# Designing a minibinder for a HEPN domain-containing protein

The target is a HEPN domain-containing protein.

Target sequence: MKRSGMKHPPKKKHTNKVRKPPVEPLSEDERSALAQQEFDKSVLHLEEAESLSGWGKTPNACAHSAYYAMHHCAAAAILAAGGVGKRKDVPKSHEHVIEHFGKLTESEPGFLGDAGRALSRARTDRDVADYQLERSVSSADAAATTIEARKFVDACAAKWGFTKST

Starting binder sequence: MTKEELIEEVVKFVKGAEVFKSFSKEQQKALVEIAKRHAEVSDDSEEVFEELKETIKALEEYLKRLKKLEKKGK

Computed backbone of the complex, before any changes:
């Protein structure tokens, strides 16, 4: 049985301002708020990637930010679509987000029908640095991933009604 | 940690990174504003710092590779 944070004896001073998700069912309002928060994070990462792409000298960081834009946006879509009934069911791993988002979008027309593969490719491009000696994404590849991230975020915002203010 | 304290800490973190000085004045301002916005939209300070650390590391690793290529390619 869990409470806000740890199962230790409670003290007011040790309560964090940042809260763990409750283990209780998510209300519709709570789920919608979490979805919008994840989308807002996606927009920040996207704008970071677009800035880094324009600087032209930081392709690894650009690709990193573009992937995280897609990742947070996919998490937002999963939450918005209503497939998460309890806080413990919120996908937390990158693999689970890719899997759930892929299933969520596979039957969609247009770009969204391909968005699961776009997310998986962006993860792979980010993970190129895990292979040792040739761990650099080209500037052209980073720019292309950033353009795809913008399309990804815009398509999800249109489908699930996210607002783009932060 | 309060939101204001988190914002102050992320700005200090970004400005303290060695790579920060390698950017133009305009790019430095943009990085600071990005860090502030991460702190403003998230209630999870650990996530904010973790993501910023990864971005800084990627920037530092790229600059290190560029310096090595200049020495070898010259």
């Amino acid at each position: 049985m869990k409470r806000s944070g740890m199962k230790h004896p409670p003290k007011k001073k040790h309560t964090n301002k940042v809260r763990k998700p409750p283990v209780e069912p998510l209300s519709e309002d709570e789920r919608s708020a979490l979805a919008q928060q994840e989308f807002d994070k996606s927009v920040l990462h996207l704008e970071e990637a677009e800035s880094l792409s324009g600087w032209g000298k930081t392709p690894n960081a650009c690709a990193h930010s573009a992937y995280y834009a897609m990742h947070h946006c996919a998490a937002a879509a999963i939450l918005a679509a209503g497939g998460v009934g309890k806080r413990k069911d919120v996908p937390k791993s990158h693999e689970h987000v890719i899997e759930h988002f892929g299933k969520l979008t596979e039957s969609e027309p247009g770009f969204l029908g391909d968005a699961g593969r776009a997310l998986s490719r962006a993860r792979t491009d980010r993970d190129v640095a895990d292979y040792q000696l040739e761990r650099s994404v080209s500037s052209a590849d980073a720019a292309a991933t950033t353009i795809e991230a913008r399309k990804f975020v815009d398509a999800c915002a249109a489908k699930w009604g996210f607002t783009k203010s932060t | 940690m309060t939101k204001e304290e988190l914002i102050e800490e992320v700005v200090k973190f970004v400005k303290g990174a060695e790579v920060f000085k390698s950017f133009s004045k305009e790019q430095q301002k943009a990085l600071v504003e990005i860090a502030k916005r991460h702190a403003e939209v998230s209630d999870d300070s650990e996530e904010v710092f973790e993501e910023l650390k990864e971005t800084i590391k990627a920037l530092e690793e790229y600059l290190k590779r560029l310096k090595k290529l200049e020495k070898k390619g010259k």

All structures and binding outcomes here are computational predictions, and none has been measured.

## I34R+R37Q

On the binder's third helix, I34 rests against target E48, while R37 lies on target L44 and forms a salt bridge with target E47. What verdict would you give I34R+R37Q?

Result: Unfavourable; predicted binding goes down, and the starting sequence remains the working design. The mutant cannot be placed reliably on the target, so its contacts are unknown. Losing either the hydrophobic packing or the salt bridge could be responsible.

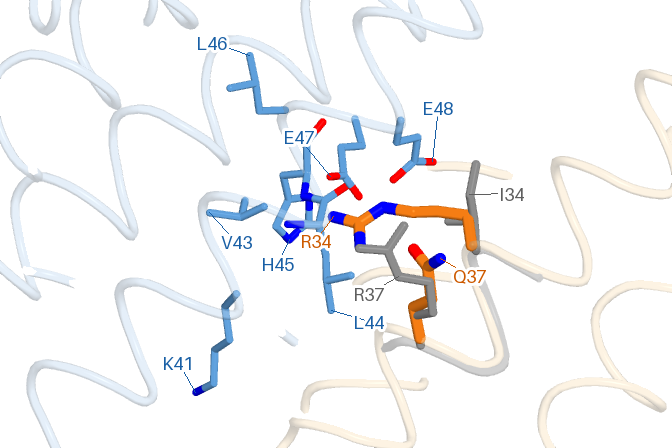
I34R+R37Q laid onto the earlier design's pose near target L44, E47 and E48, with old side chains gray, new ones orange and target residues blue. Throughout, dashed lines are the polar contacts of just the one model drawn; the text counts only contacts that most of the models share.

## Y62E

Y62, on the binder's fourth helix, lies along target loop residues K57, T58 and P59 and hydrogen-bonds to the K57 backbone. Say we introduce Y62E: gain, loss, or no real change?

Result: A large predicted gain, and Y62E enters the working design. The glutamate sits against target T58, P59 and N60, hydrogen-bonding to the N60 side chain and the backbone of N60 and A61. A target helix begins here, and its exposed backbone NH groups probably suit a carboxylate. Elsewhere, binder F23 reaches target L52, and binder D43 hydrogen-bonds to target Q37.

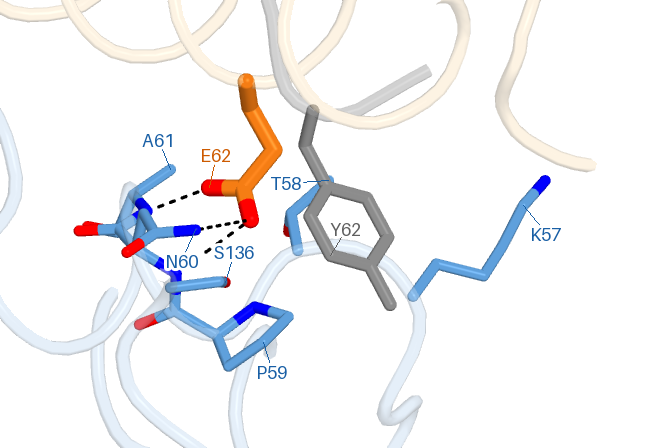
Y62E beside target K57, T58, P59, N60 and A61.

## F23L+L31W

Binder loop residue F23 leans on target L52 and W55, and L31 in the binder's third helix also meets W55. Is F23L+L31W enhancing, neutral, or detrimental?

Result: Detrimental to predicted affinity, so the pair is dropped. Neither new side chain keeps a stable hold on the target. The fit around W55 seems to require a particular shape as well as hydrophobicity, though this mutant cannot apportion the blame.

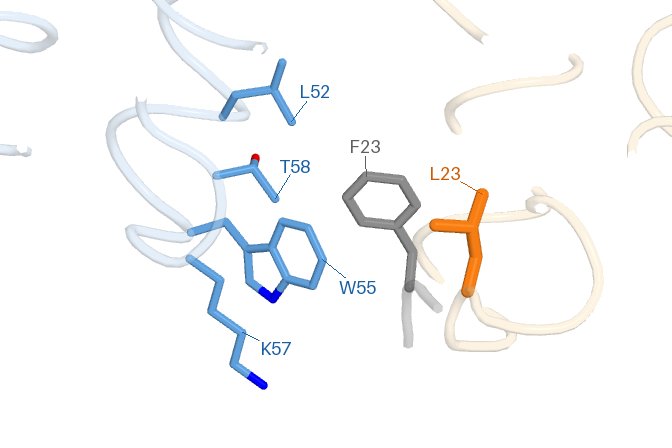
F23L near target L52, W55 and T58.

## L31Y+E54Y

Binder L31 contacts target W55, while E54 on the binder's fourth helix only grazes target H64 and Y68. Would L31Y+E54Y bind more or less avidly than the working design?

Result: Far less avidly, by prediction, and neither substitution stays. Y54 settles against target H64, but Y31 leaves W55 and merely brushes target E48. Binder F23 also loses target L52. Disruption of that hydrophobic patch is a plausible cause, although position 54 may contribute.

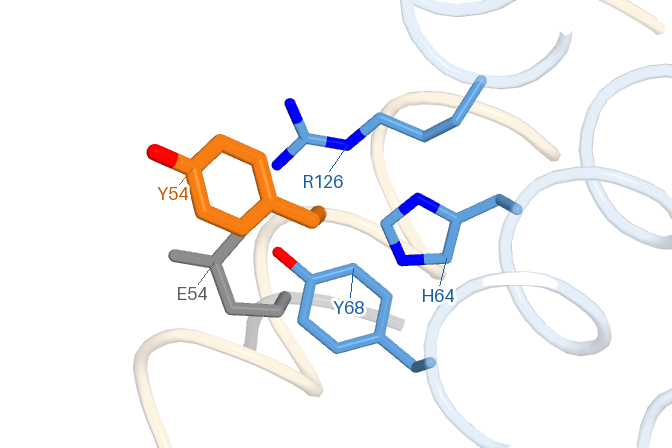
E54Y with target H64, Y68 and R126.

## E54R

Now binder E54, with its faint contacts to target H64 and Y68, changes alone. What is your verdict on E54R?

Result: Unfavourable; computed binding falls, and glutamate stays. The arginine lies against target Y68, but hydrogen bonds disappear between binder D43 and target Q37 and between binder E51 and target H45. A longer, positive side chain may unsettle the surrounding polar network.

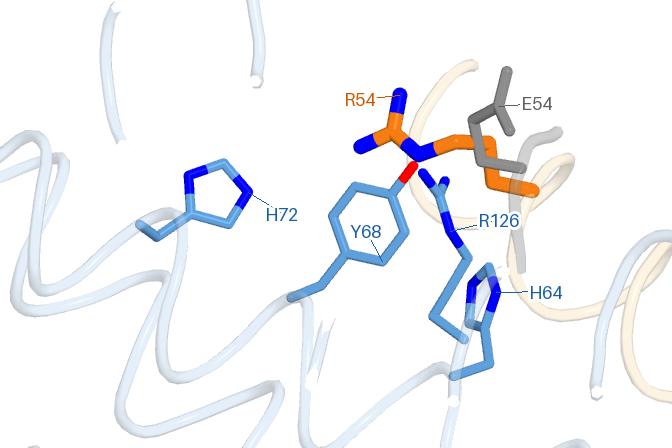
E54R among target H64, Y68, H72 and R126.

## L59A

L59, on the binder's fourth helix, presses against target T58 and A61. Suppose we make L59A: does binding gain, lose, or hold steady?

Result: A predicted gain, so L59A joins Y62E in the working design. Alanine still touches T58, while binder T55 now meets target A61 and binder A58 meets target N60. The smaller side chain probably lets the helix seat more snugly.

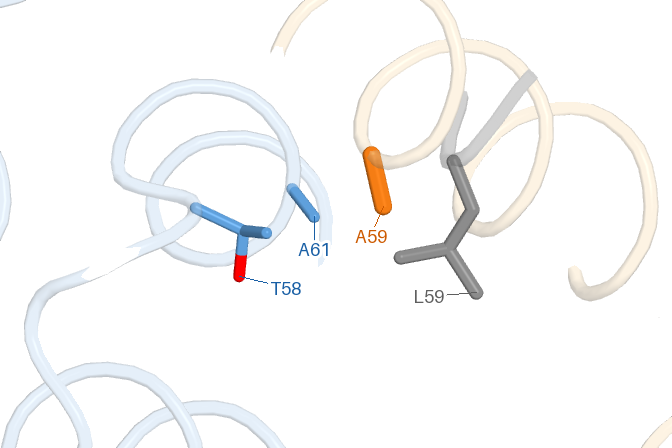
L59A facing target T58 and A61.

## E47Y

Binder E47, early in the fourth helix, forms a salt bridge with target K41 but also sits near the like charge of target E38. How would you classify E47Y: enhancing, neutral, or detrimental?

Result: Strongly detrimental to modelled affinity, and it is discarded. Tyrosine touches K41 but cannot pair with its charge. Binder H38 gains a hydrogen bond to target E48, yet binder D43, E51 and T55 lose contacts with target Q37, Y68 and A61, respectively. The salt bridge apparently outweighs the nearby repulsion.

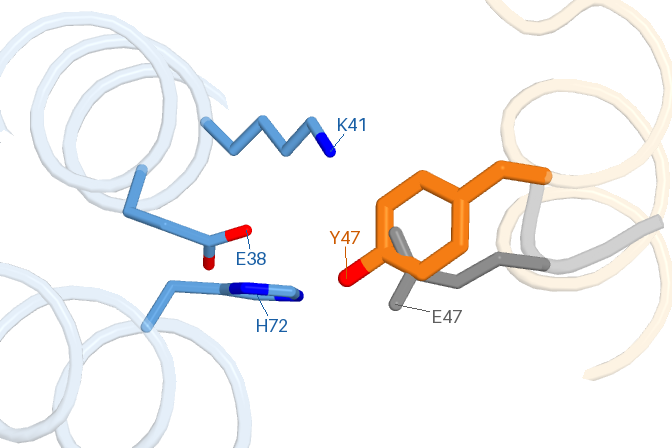
E47Y with target E38, K41 and H72.

## A58Y

A58, on the binder's fourth helix, touches target N60. Do you expect the A58Y mutant to bind more or less avidly?

Result: About equally avidly in the prediction, so alanine stays. Tyrosine spreads across target N60, A61, H64 and D130 and hydrogen-bonds to D130. Binder E54 gains packing and a hydrogen bond with H64, while binder T55 loses A61. There is evidently room for a ring, but the richer contacts bring no clear benefit.

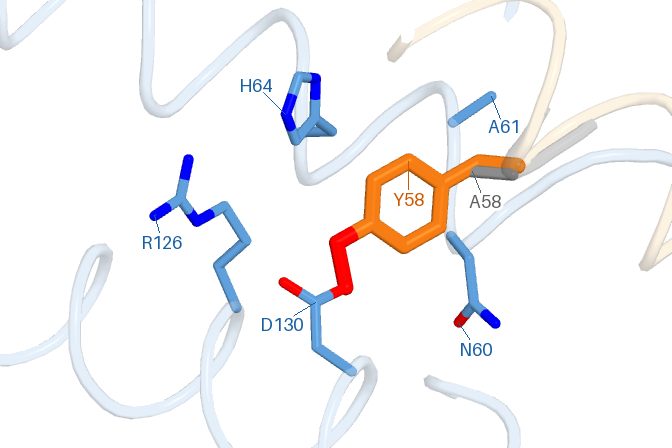
A58Y beside target N60, A61, H64 and D130.

## A30V+E47K

A30, on the binder's third helix, skims target S51, and binder E47 pairs with target K41 near target E38. What verdict does A30V+E47K deserve?

Result: Very unfavourable; predicted binding drops sharply, and the pair is rejected. V30 skims S51 just as alanine does, whereas K47 has no lasting target contact. Loss of the salt bridge is the likelier cause, consistent with E47Y, although an effect of A30V cannot be excluded.

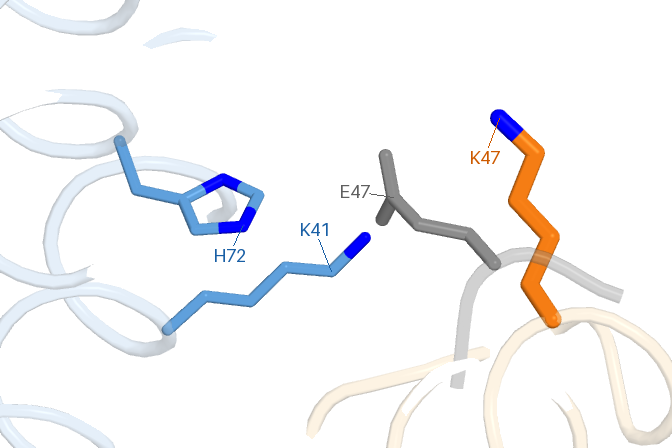
E47K near target K41 and H72.

## T55V+R65E

On the binder's fourth helix, T55 touches target A61, and R65 hydrogen-bonds to the backbone of target L133. Say we build T55V+R65E: gain, loss, or no real change?

Result: No real change in predicted binding, and the working design stands. V55 keeps A61 and adds target Y68, while E65 disengages. Both substitutions may be harmless, or a packing gain may offset the lost hydrogen bond.

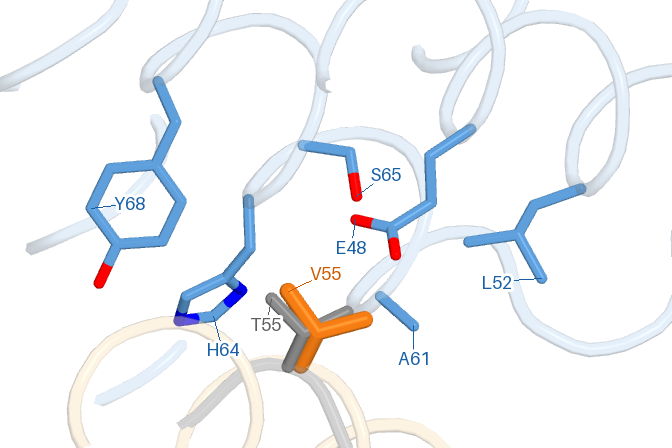
T55V with target A61, H64, S65 and Y68.

## A58L

Return to binder A58 and its contact with target N60. Would you call A58L enhancing, neutral, or detrimental?

Result: Neutral for computed affinity, and it is not adopted. Like tyrosine, leucine reaches target N60, A61, H64 and D130. Binder E54 again engages H64, binder L66 meets target K57, and binder T55 again loses A61. Bulk at position 58 seems to trade one fit for another of similar value.

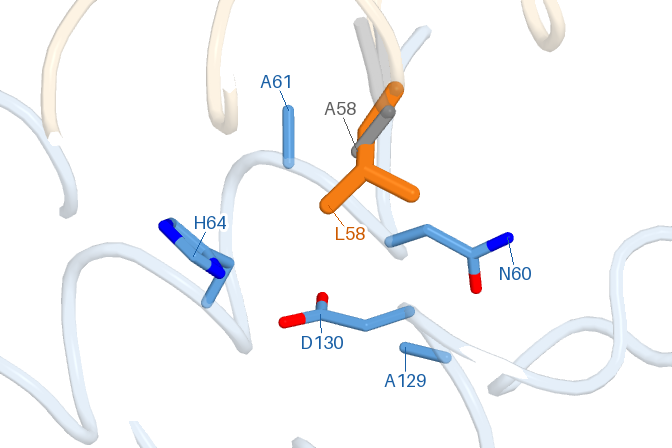
A58L among target N60, A61, H64 and D130.

## I34L

In the working design, binder I34 lies against target E47 and E48. Should I34L bind more or less avidly?

Result: About as avidly, according to the prediction, so isoleucine remains. Leucine preserves both contacts and also reaches target L44. Either isomer can presumably cover the nonpolar stems of these glutamates.

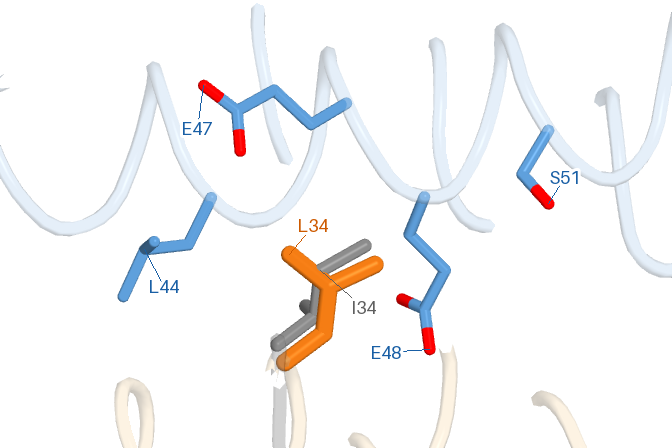
I34L alongside target L44, E47 and E48.

## F23L

Binder F23 sets its ring against target L52 and W55. What verdict would you give F23L on its own?

Result: Unfavourable; modelled binding declines, and phenylalanine is retained. Leucine keeps W55 but loses L52. New contacts from binder V19 to target W55 and from binder L31 to target E48 do not compensate. The broad aromatic ring probably spans this patch better.

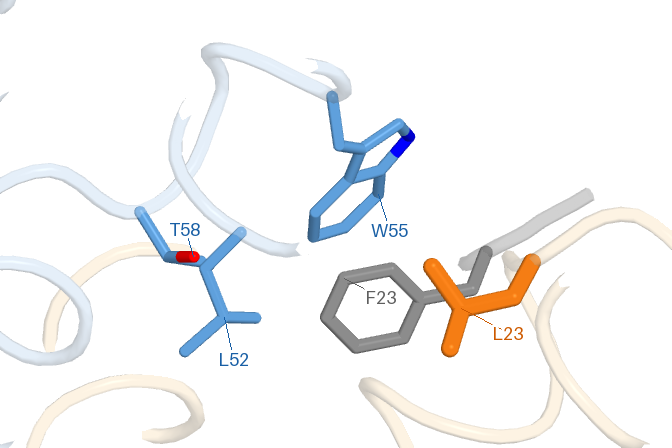
F23L with target L52, W55 and T58.

## R65K

Binder R65 donates a hydrogen bond to the backbone of target L133. Suppose we substitute R65K, preserving the charge: gain, loss, or no real change?

Result: No real change is predicted, and arginine stays. Lysine gives up the hydrogen bond and only brushes target S136. Together with T55V+R65E, this suggests that the bond contributes little.

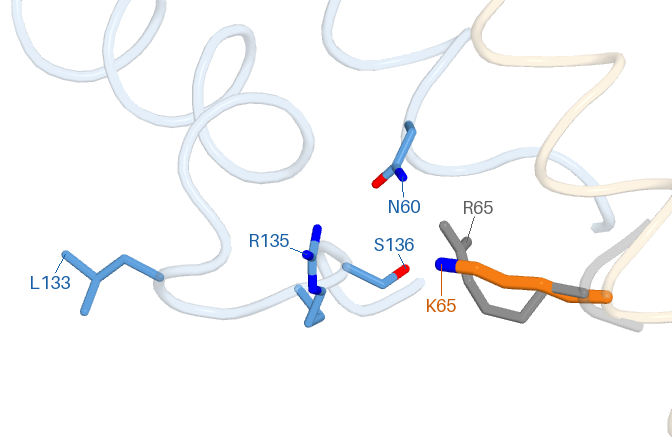
R65K near target L133, R135 and S136.

## K36M+H38R

On the binder's third helix, K36 has no regular partner on the target, while H38 rests on target L44 and H45. Is K36M+H38R enhancing, neutral, or detrimental?

Result: Enhancing for predicted affinity, and both substitutions enter the working design. R38 leaves H45, keeps L44 and forms a salt bridge with target E48, while M36 stays off the interface. The new charge pair is the likely explanation, but neither substitution is tested alone.

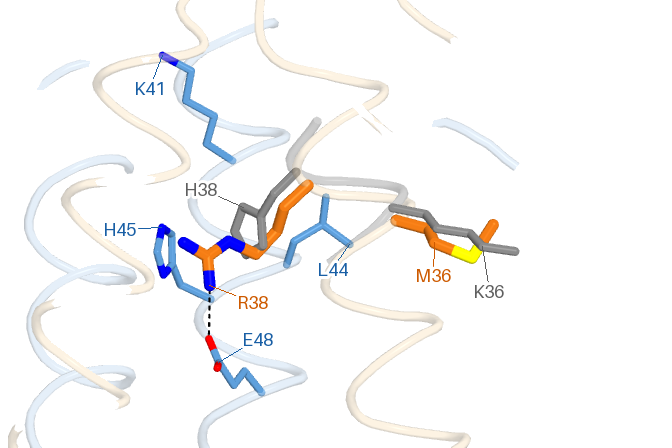
K36M+H38R with target L44, H45 and E48.

## K64E

K64, on the binder's fourth helix, makes no persistent contact with the target. Would the charge reversal K64E bind more or less avidly than the working design?

Result: About equally avidly, as computed, and it is not carried forward. E64 also stays clear of the target. Binder Q27 gains a hydrogen bond to target K57, and binder A58 loses its contact with target A61. Charge at position 64 appears to matter little.

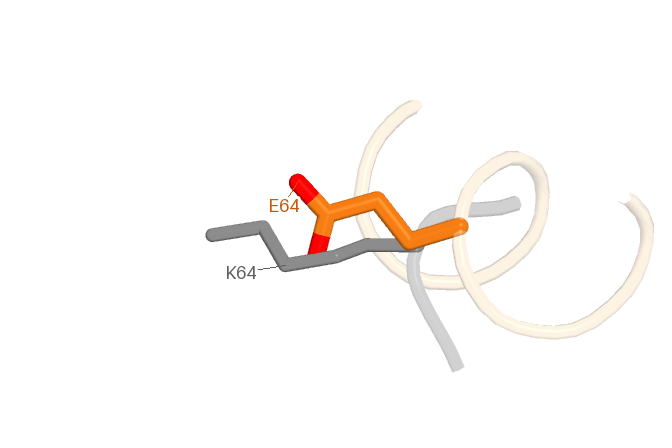
K64E, with no target residue close enough to be drawn.

## Q27L

Q27, on the binder's third helix, lies against target W55. What is your verdict on putting a hydrophobic side chain there with Q27L?

Result: Very unfavourable; predicted binding falls steeply, so glutamine stays. Leucine touches target W55 and T58, but the binder shifts on the target. Binder F23 loses both L52 and W55, and binder I34 loses target E47, although binder R65 picks up target S136. Leucine may favour a local fit that displaces F23.

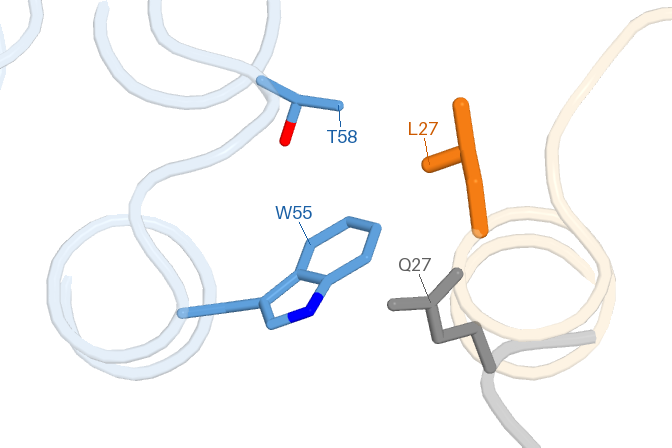
Q27L near target W55 and T58, with the old binder laid onto the new pose.

## V41I

V41, on the binder's third helix, nestles against target K41 and L44, and its backbone hydrogen-bonds to target Q37. Say we add a carbon with V41I: gain, loss, or no real change?

Result: A predicted loss, and valine is kept. Isoleucine retains all these interactions and adds target D40, so the contacts do not explain the decline. Crowding is one possibility.

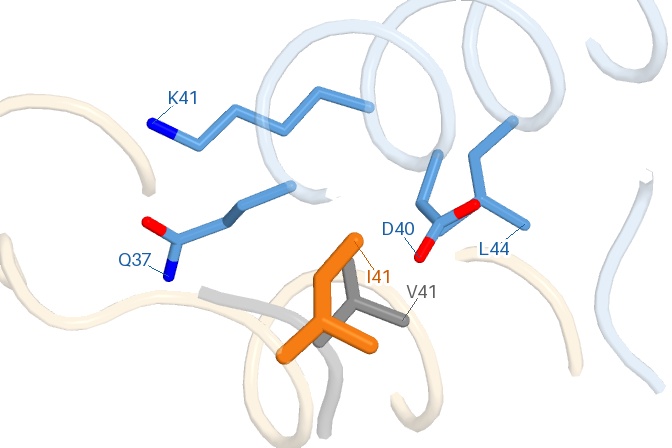
V41I beside target Q37, D40, K41 and L44.

## F23L+I34L

Binder F23 covers target L52 and W55, and binder I34 meets target E47 and E48. How would you classify F23L+I34L: enhancing, neutral, or detrimental?

Result: Detrimental to predicted affinity, and the working design is unchanged. L23 scarcely reaches W55, and L34 retains only E48. The earlier single mutants point to F23L as the main cause, though both precede K36M+H38R.

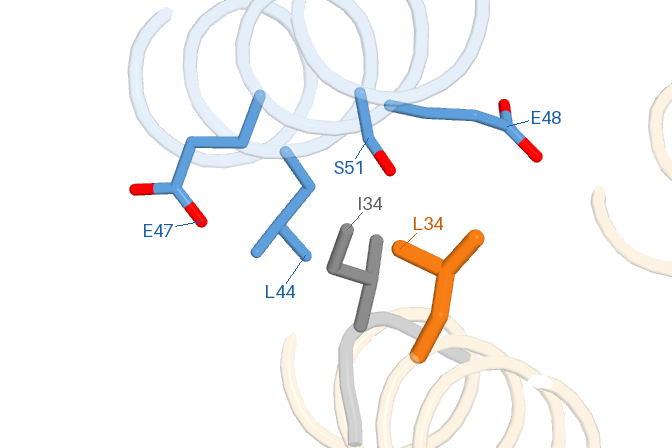
I34L near target L44, E47, E48 and S51.

## What this target wants from a binder

The best design overall is K36M+H38R+L59A+Y62E. It is predicted to bind far better than the starting design, and its interface is modelled with confidence.

Final binder sequence: MTKEELIEEVVKFVKGAEVFKSFSKEQQKALVEIAMRRAEVSDDSEEVFEELKETIKAAEEELKRLKKLEKKGK

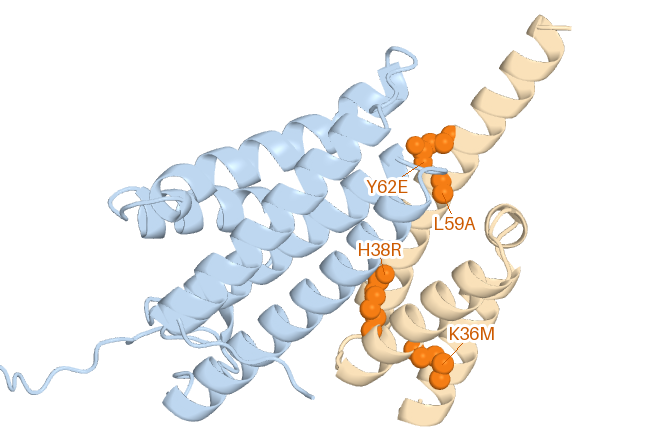
The whole final complex, with the target pale blue, the binder pale orange and the side chains that differ from the start as orange spheres.

On the binder's fourth helix, the predictions favour glutamate at 62, accepting hydrogen bonds from the backbone of target N60 and A61, and a small alanine at 59 against target T58. They also favour keeping glutamate at 47 opposite target K41, and at 54 beside target Y68. Binder E51 hydrogen-bonds to target H45 and H72, but its importance is untested.

On the third helix and the preceding loop, they favour aromatic F23 across target L52 and W55, with Q27 and L31 left in place. Position 34 accepts isoleucine or leucine, while 41 does better with valine than isoleucine. Arginines at 37 and 38 complement target E47 and E48, although the evidence for each comes from a double mutant.

The predictions argue against breaking the salt bridge to target K41, trading the ring at binder position 23 for leucine, or introducing leucine at 27 or arginine at 54. Extra bulk at binder position 58 and the substitutions tried at 64 and 65 offer no clear gain. Added contacts alone are a poor guide here: the predictions favour side chains whose charge and size suit the local surface while leaving the rest of the interface seated.